Side-chain swaps in a minibinder against a Blastococcus monooxygenase

The binder covered a surface made mostly of beta strands on a monooxygenase from Blastococcus, whose sequence here may be a single domain of the protein. This surface offered a strand edge near the C-terminus, an acidic loop, and hydrophobic patches among charged residues. All structures and changes in binding described here were calculated, and only experiments could confirm them.

Target sequence: MPSFTLSLALRSSAPLDDDAVDRIRAAVRPDDPELRVWREPDRAVLHVATECTAVTLDAALDLGMDLADEVDEACPGRVFEVAAMGDEDSQVWRSGP

Starting binder, 64 residues: NSKTVIVPMDGAEIVEIGNGNVFIEFKVLADGFEYIIEMVVNADSEKEAREKLAKQKKRTIIIV

Predicted starting complex, target first:
């Protein structure tokens, strides 16, 4: 099955410091060694990324939306961007403006 | 009410390398509004990121 990089961004409604990031990392898919969680210090934005396999780019983006639901449960806020990047194509879901 | 935009591939910029993450950033104009979109490239260096980006042929944005 093809491989994809999943990424998402959440605008946090609560203070987002390094301790919060550590708690979220421990709560979201603790057994996924590819999961990465970090914050933008000045924007109250949380970023999450991981690797997956899926049959298609559309299926990969659906897996990204599933990840977004999990992140929403762990971090008060609103996911506004989910992306899947394959070898030759990529797709982004964006809540706008 | 969602809109799908096919994005030209020549506008992406690498904006951050470090902390094990490489972001690319690109702009999309839709309905008179400019969106700045960020996406992660799994790469350990700018060179690797640019090589992966060079393989990209199509990028689609679903704006909701």
């Amino acid at each position: 099955m093809p491989s994809f990089t999943l990424s998402l961004a959440l605008r946090s409604s609560a203070p987002l410091d390094d301790d919060a990031v550590d708690r979220i990392r421990a709560a979201v898919r603790p057994d996924d060694p590819e999961l990465r969680v970090w914050r933008e210090p000045d924007r109250a934005v949380l970023h999450v990324a991981t690797e997956c396999t899926a049959v298609t780019l559309d299926a990969a983006l659906d897996l990204g939306m599933d990840l977004a639901d999990e992140v929403d449960e762990a971090c008060p806020g609103r996911v506004f961007e989910v992306a899947a990047m394959g070898d030759e194509d990529s797709q982004v879901w964006r809540s706008g403006p | 009410n969602s809109k799908t935009v096919i994005v030209p591939m020549d506008g992406a910029e690498i904006v951050e390398i470090g902390n094990g993450n490489v972001f690319i950033e690109f702009k999309v104009l839709a309905d008179g509004f400019e969106y700045i979109i960020e996406m992660v490239v799994n790469a350990d260096s700018e060179k690797e990121a640019r090589e992966k980006l060079a393989k990209q042929k199509k990028r689609t944005i679903i704006i909701v």

In the starting model, the binder's fifth strand, from Lys58 to Val64, paired with the target's backbone between Glu88 and Gly96. Its fourth strand laid side chains across the target's sheet, and its third reached target Trp38 and His47. Each step applied one or two swaps to the current lead, meaning the best binder up to that point, and was compared with it.

The first step swapped binder Arg59 to Ala, in the fifth strand, where the arginine had hydrogen-bonded to target Ser90. Predicted affinity increased, and the variant became the current lead. Alanine only grazed Ser90, but binder Met39 now reached target Val92, and binder Lys58 traded a backbone hydrogen bond with target Glu88 for a salt bridge with Asp89. The small side chain may have let its neighbours settle against the target.

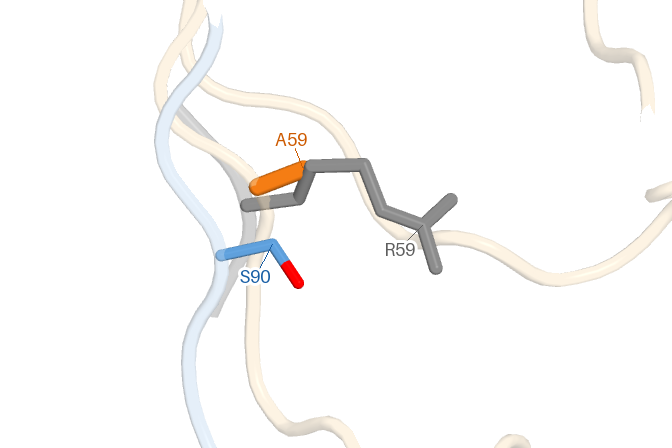
Arg59 to Ala beside target Ser90, with the old side chain in gray, the new one in orange and the target in blue. Only one of the repeated predictions is pictured each time, with dashes for its possible hydrogen bonds; some don't hold up in repeat predictions, and the text doesn't count them.

The next swap was binder Ala59 to His, replacing the methyl group that lay lightly against target Ser90. Predicted affinity decreased, so alanine stayed. Histidine restored the hydrogen bond to Ser90 and reversed the changes at binder Met39 and Lys58. That bond was apparently worth less than the packing and salt bridge given up.

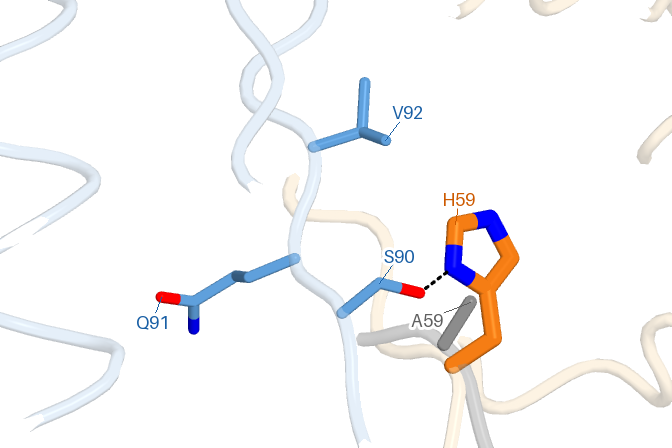
Ala59 to His, with target Ser90, Gln91 and Val92.

Step three combined binder Glu38 to Asp, in the fourth strand, with Arg50 to Lys, in the helix. Glu38 had made a backbone hydrogen bond to target Glu81 while holding its charge near that residue and target Glu40; Arg50 had no lasting target contact. The pair increased predicted affinity and was carried forward. Asp38 kept the bond without the close approach of like charges, and binder Ile37 gained contact with Glu81. Lys50 stayed off the target, so reduced repulsion is a plausible reason, though neither swap was tried alone.

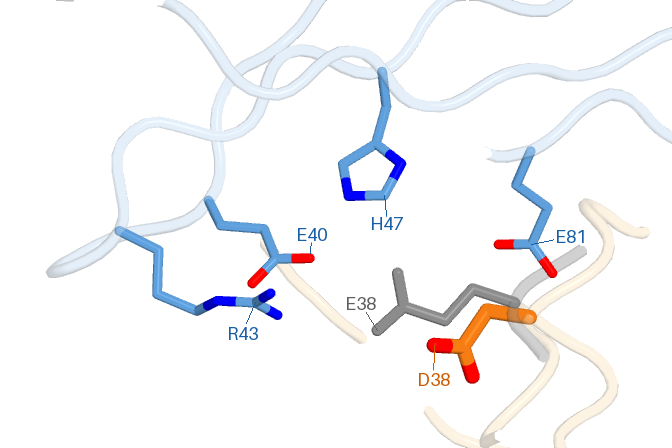
Glu38 to Asp among target Glu40, Arg43, His47 and Glu81.

Binder Phe23 to His came with Ile36 to Val. From the third strand, Phe23 had rested on target Trp38 and His47, whereas Ile36 only brushed target Glu81 and Arg94. Predicted affinity decreased. Val36 remained peripheral, but His23 lost Trp38 and scarcely reached His47, suggesting that a smaller, more polar ring covered this aromatic patch poorly.

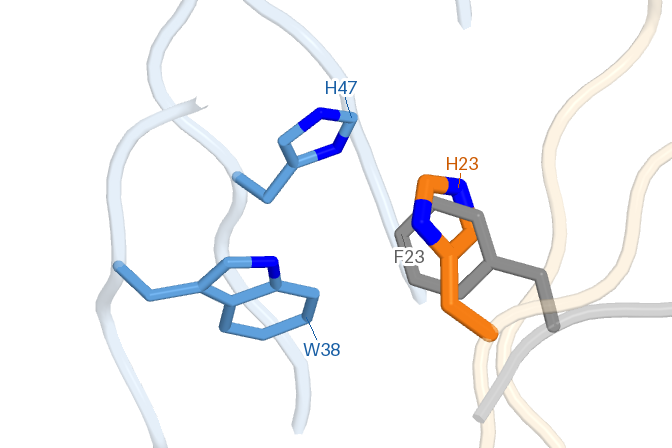
Phe23 to His next to target Trp38 and His47.

In the binder loop before the fifth strand, step five swapped Gln56 to Lys and Lys57 to Asn. Gln56 had touched target Met85 and Glu88 and hydrogen-bonded to Ser90 and the backbone of Gly86 and Asp87; Lys57 had formed a salt bridge with Glu88. The result was a decrease in predicted affinity. Lys56 kept only Met85 and Gly86, while Asn57 lost the salt bridge and hydrogen-bonded to target Asp89. The original residues probably matched this acidic loop better, since glutamine can both donate and accept hydrogen bonds and Lys57 supplied a well-placed charge.

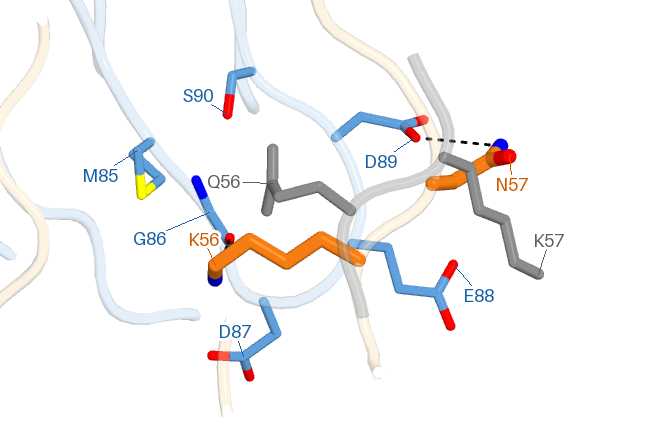
Gln56 to Lys and Lys57 to Asn along target Met85 through Ser90.

Binder Ile37 to Tyr altered a fourth-strand residue that had nestled against target Glu81, Val92 and Arg94. Predicted affinity decreased sharply. Tyrosine retained only Arg94, and binder Phe33 and Tyr35 lost target Pro97 and Arg94, respectively. The long ring probably could not fit where the compact, branched isoleucine had, and disturbed the strand around it.

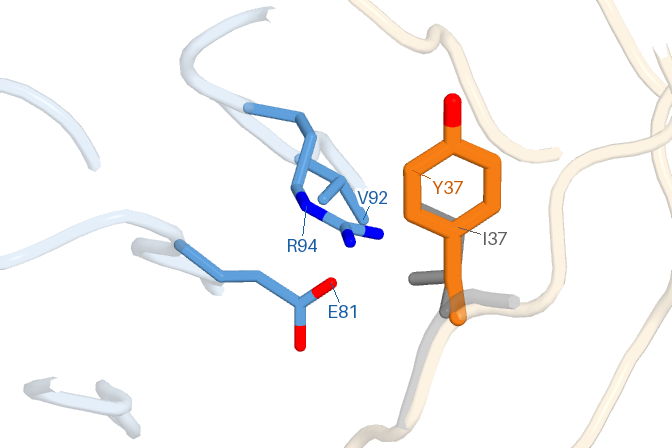
Ile37 to Tyr, with target Glu81, Val92 and Arg94.

Step seven was binder Thr60 to Ile, at a position that had paired through its backbone with target Ser90 and Val92. Predicted affinity was about the same, and the current lead was retained. Isoleucine preserved the pairing and added contact with target Gln91, which seemed to bring little.

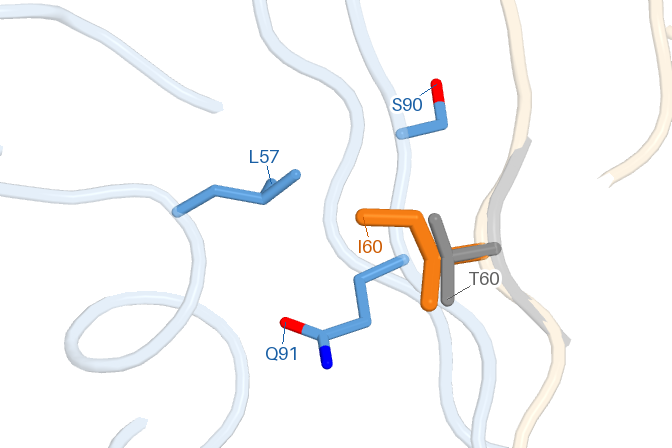
Thr60 to Ile near target Leu57, Ser90 and Gln91.

Binder Asn19 to Ser, at a loop position skimming target Trp38, was tried with Thr60 to Ser, in the paired strand. Predicted affinity hardly moved, and neither swap was kept. The contacts were also unchanged, consistent with position 60 working mainly through its backbone.

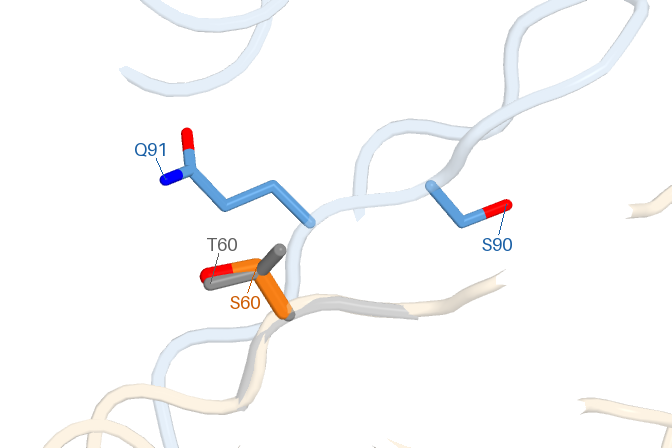
Thr60 to Ser beside target Ser90 and Gln91.

Step nine swapped binder Ala59 to Asn; in the current lead, the alanine sat against target Ser90. A large decrease in predicted affinity followed. Asparagine hydrogen-bonded to Ser90, but binder Met39 lost that residue, and binder Ile24 and Ile37 lost target Met85 and Glu81, respectively. Arginine, histidine and asparagine had now all bonded to Ser90 and all trailed alanine, perhaps because a larger polar group here interfered with the packing of Met39.

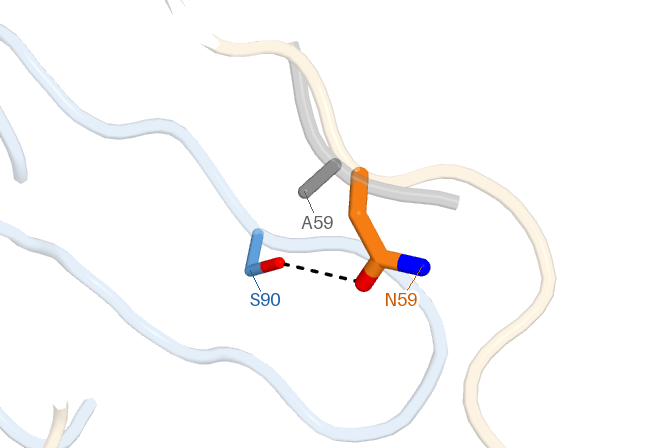
Ala59 to Asn beside target Ser90.

Binder Phe23 to Leu was paired with Ile63 to Glu. The phenylalanine had covered target Trp38 and His47, and Ile63, in the fifth strand, had just reached target Arg94. Predicted affinity decreased greatly. Leu23 held His47 but not Trp38, and Glu63 formed no salt bridge with Arg94, while binder Phe33 and Tyr35 lost contacts near the target's C-terminus. Either the missing aromatic ring or glutamate's weaker preference for strands could have contributed.

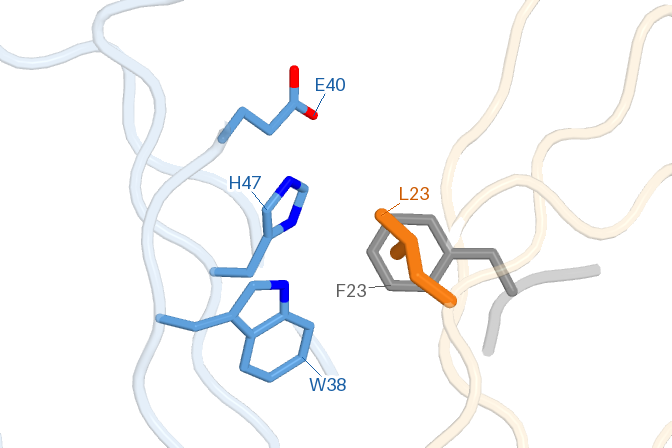
Phe23 to Leu, with target Trp38, Glu40 and His47.

Step eleven made the binder swaps Met39 to Gly and Ile63 to Leu. Met39 had stretched from the fourth strand across target Ala83, Met85, Ser90 and Val92, while Ile63 lay at the fringe of target Arg94. Predicted affinity decreased steeply. Leu63 made fuller contact with Arg94, but Gly39 had no consistent contact with the target. Removing the methionine probably left a hollow in the interface and made the strand more flexible, although its effect was not isolated.

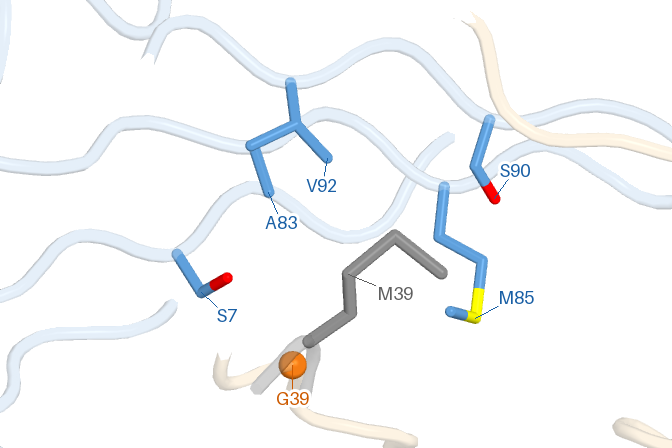
Met39 to Gly among target Ser7, Ala83, Met85, Ser90 and Val92.

Next came binder Lys55 to Arg, in the helix, and Ile63 to Ser. Lys55 had made glancing contact with target Asp87 and Glu88, as had Ile63 with target Arg94. Together they decreased predicted affinity. The new side chains were equally peripheral, but binder Val64 lost its backbone pairing with Arg94. Serine may have supported the end of the strand less well than isoleucine.

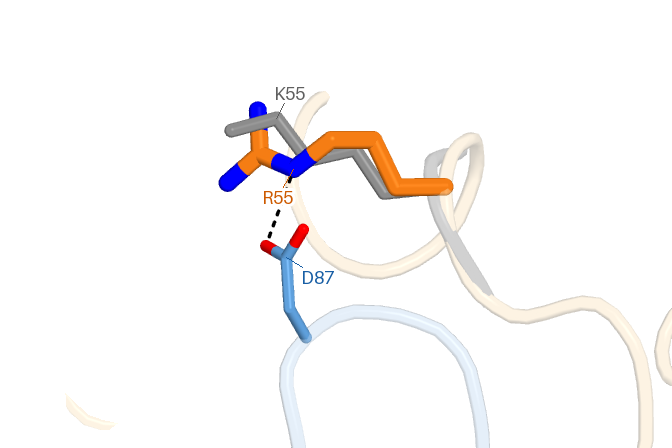
Lys55 to Arg near target Asp87.

Step thirteen swapped binder Gly18 to Arg, at a loop position with no stable target contact, and Lys52 to Tyr, at a helix position grazing target Met85. Predicted affinity decreased by a wide margin. Arg18 reached target Pro41 and Tyr52 hydrogen-bonded to the backbone of target Gly86, but binder Ile24, Ile37 and Val40 lost target Met85, Glu81 and Thr5, respectively. The new contacts at the rim may have shifted the binder at the expense of its central packing.

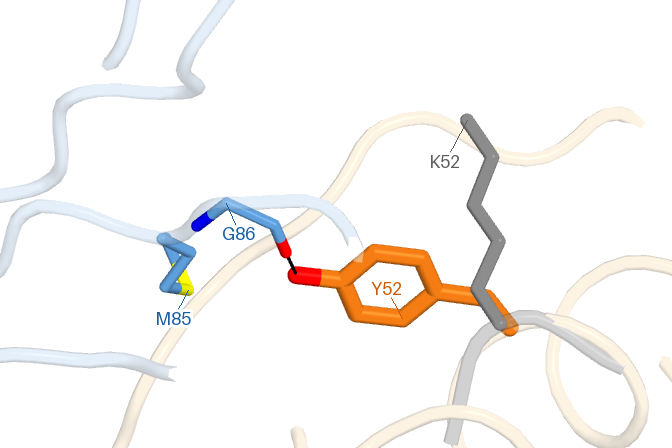
Lys52 to Tyr beside target Met85 and Gly86.

Binder Ile37 to Gln and Ile61 to Trp changed residues that had both leaned on target Val92, with Ile37 also touching target Glu81 and Arg94. There was a large decrease in predicted affinity. Gln37 kept only Val92, and Trp61 spread over Val92 and Arg94 while binder Tyr35 lost Arg94. Added polarity at one position and bulk at the other probably disrupted a closely fitted cluster.

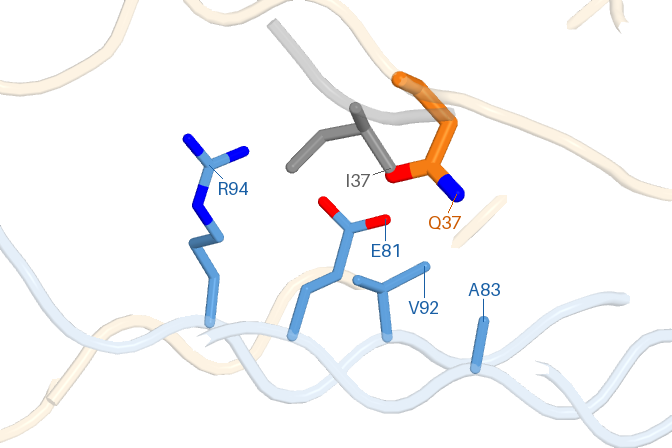
Ile37 to Gln, with target Glu81, Ala83, Val92 and Arg94.

Step fifteen, binder Thr60 to Leu, returned to the backbone partner of target Ser90 and Val92. Predicted affinity held roughly steady, and threonine stayed. Like isoleucine, leucine kept the pairing and touched target Gln91, again suggesting that this side chain mattered little.

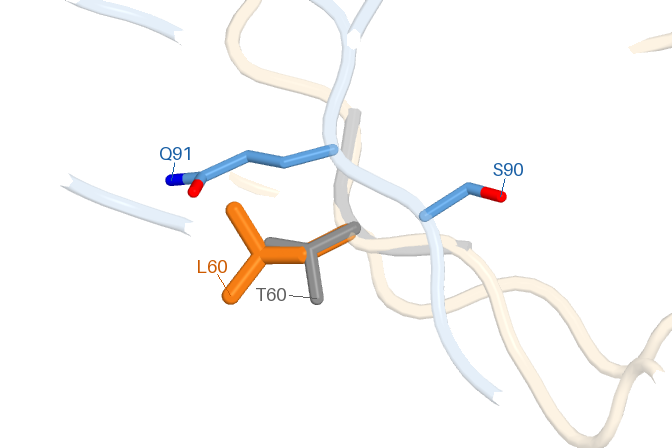
Thr60 to Leu beside target Ser90 and Gln91.

Binder Gly18 to Val accompanied Ile62 to Met. Gly18 had no regular target partner, while Ile62 had lain against target Gln91 and paired with the backbone of Val92 and Arg94. Predicted affinity decreased strongly. Met62 kept those contacts and added target Trp93, and Val18 brushed target Trp38, but binder Val40 lost its backbone hydrogen bond to target Ser7. The local contacts did not explain the loss. Since both replacements of Gly18 came with large decreases, the loop may need a conformation that glycine adopts more easily.

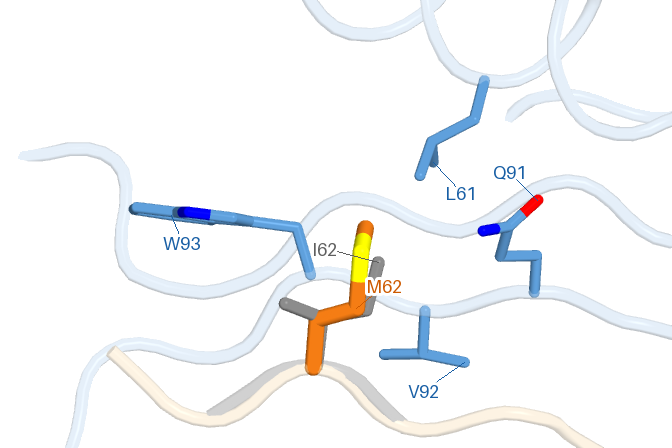
Ile62 to Met among target Leu61, Gln91, Val92 and Trp93.

Step seventeen swapped binder Asn21 to Phe, in the third strand, and Val41 to Phe, just past the fourth. Asn21 had hydrogen-bonded to target Arg36 and rested on Trp38, and Val41 had touched target Met85. Predicted affinity decreased. Phe41 still met Met85, but Phe21 lost the hydrogen bond and most of the Trp38 contact, and binder Val40 lost target Thr5 and its bond to Ser7. One or both rings may have been too bulky.

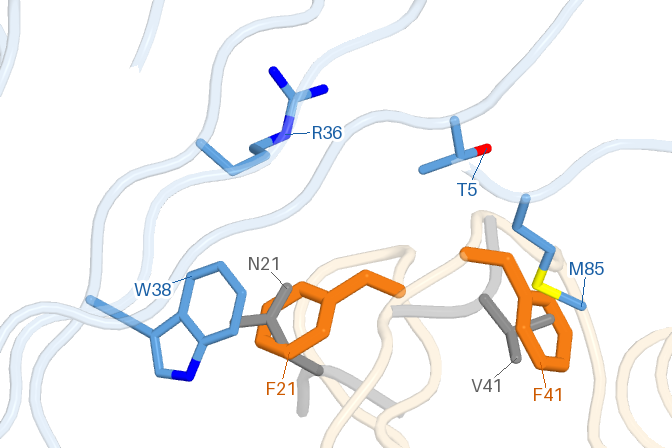
Asn21 to Phe and Val41 to Phe, with target Thr5, Arg36, Trp38 and Met85.

Binder Ile17 to Asp, in the second strand, was combined with Ile61 to Val. Ile17 had only skimmed target Trp38, and Ile61 had sat on target Val92. Predicted affinity increased, making this the current lead. Asp17 hydrogen-bonded to Trp38, presumably through the indole NH, while the smaller Val61 still reached Val92. The new bond is a likely contributor, but the two swaps were not separated.

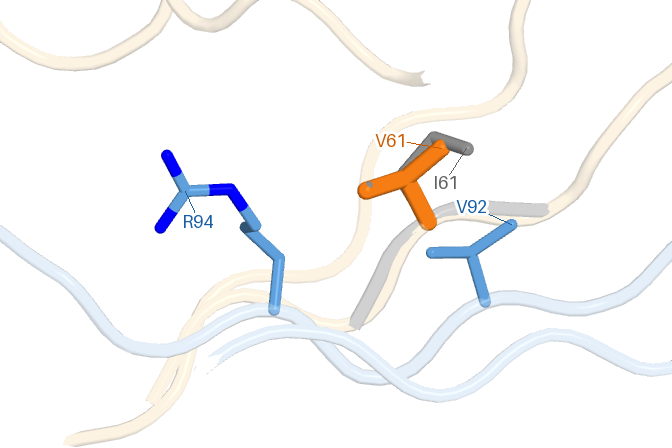
Ile61 to Val next to target Val92 and Arg94.

Step nineteen swapped binder Asp38 to Asn and Val41 to Leu. Asp38 had bonded through its backbone to target Glu81, and Val41 by now only grazed target Arg36 and Met85. Predicted affinity was essentially unchanged, so the current lead stood. Asn38 kept the bond and Leu41 settled on Met85, which binder Ile24 lost. Removing the charge may have offered little once aspartate was clear of the target's glutamates.

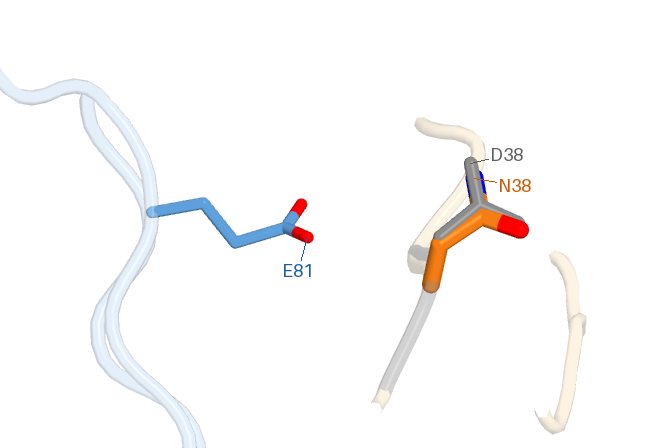
Asp38 to Asn beside target Glu81.

The best design overall came from step eighteen and carried Ile17 to Asp, Glu38 to Asp, Arg50 to Lys, Arg59 to Ala and Ile61 to Val. Its predicted affinity was far higher than that of the start, and its interface was modelled with confidence.

Final binder: NSKTVIVPMDGAEIVEDGNGNVFIEFKVLADGFEYIIDMVVNADSEKEAKEKLAKQKKATVIIV

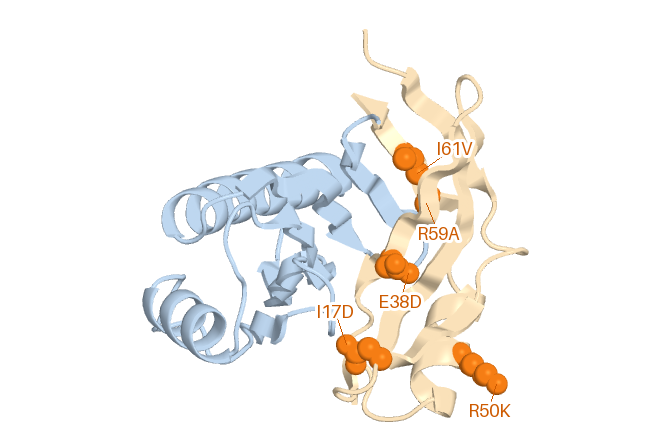
The whole final complex, with the target in pale blue, the binder in pale orange and side chains that differ from the start as orange spheres.

For this target, the predictions favored a binder strand paired with the target's C-terminal edge through positions 58, 60, 62 and 64, backed by closely fitted hydrophobic side chains. The clearest preferences, from single swaps, were for isoleucine over tyrosine at binder position 37 and for a small alanine at 59, while position 60 tolerated varied side chains. Paired swaps suggested keeping binder Met39 over target Ala83, Ser90 and Val92, an aromatic Phe23 on target Trp38 and His47, and a modest aliphatic residue at binder position 61.

Around that core, and also on the evidence of paired swaps, the predictions favored polar binder residues with specific partners: Asp17 for target Trp38, Asn21 for target Arg36, and Gln56 and Lys57 for the target's acidic loop. They leaned toward a short side chain at binder position 38, near target Glu40 and Glu81, and toward retaining binder Gly18 and Ile63. They disfavored larger polar residues at binder position 59, bulky rings around target Val92, and extra contacts at the rim that came at the cost of central packing or backbone hydrogen bonds.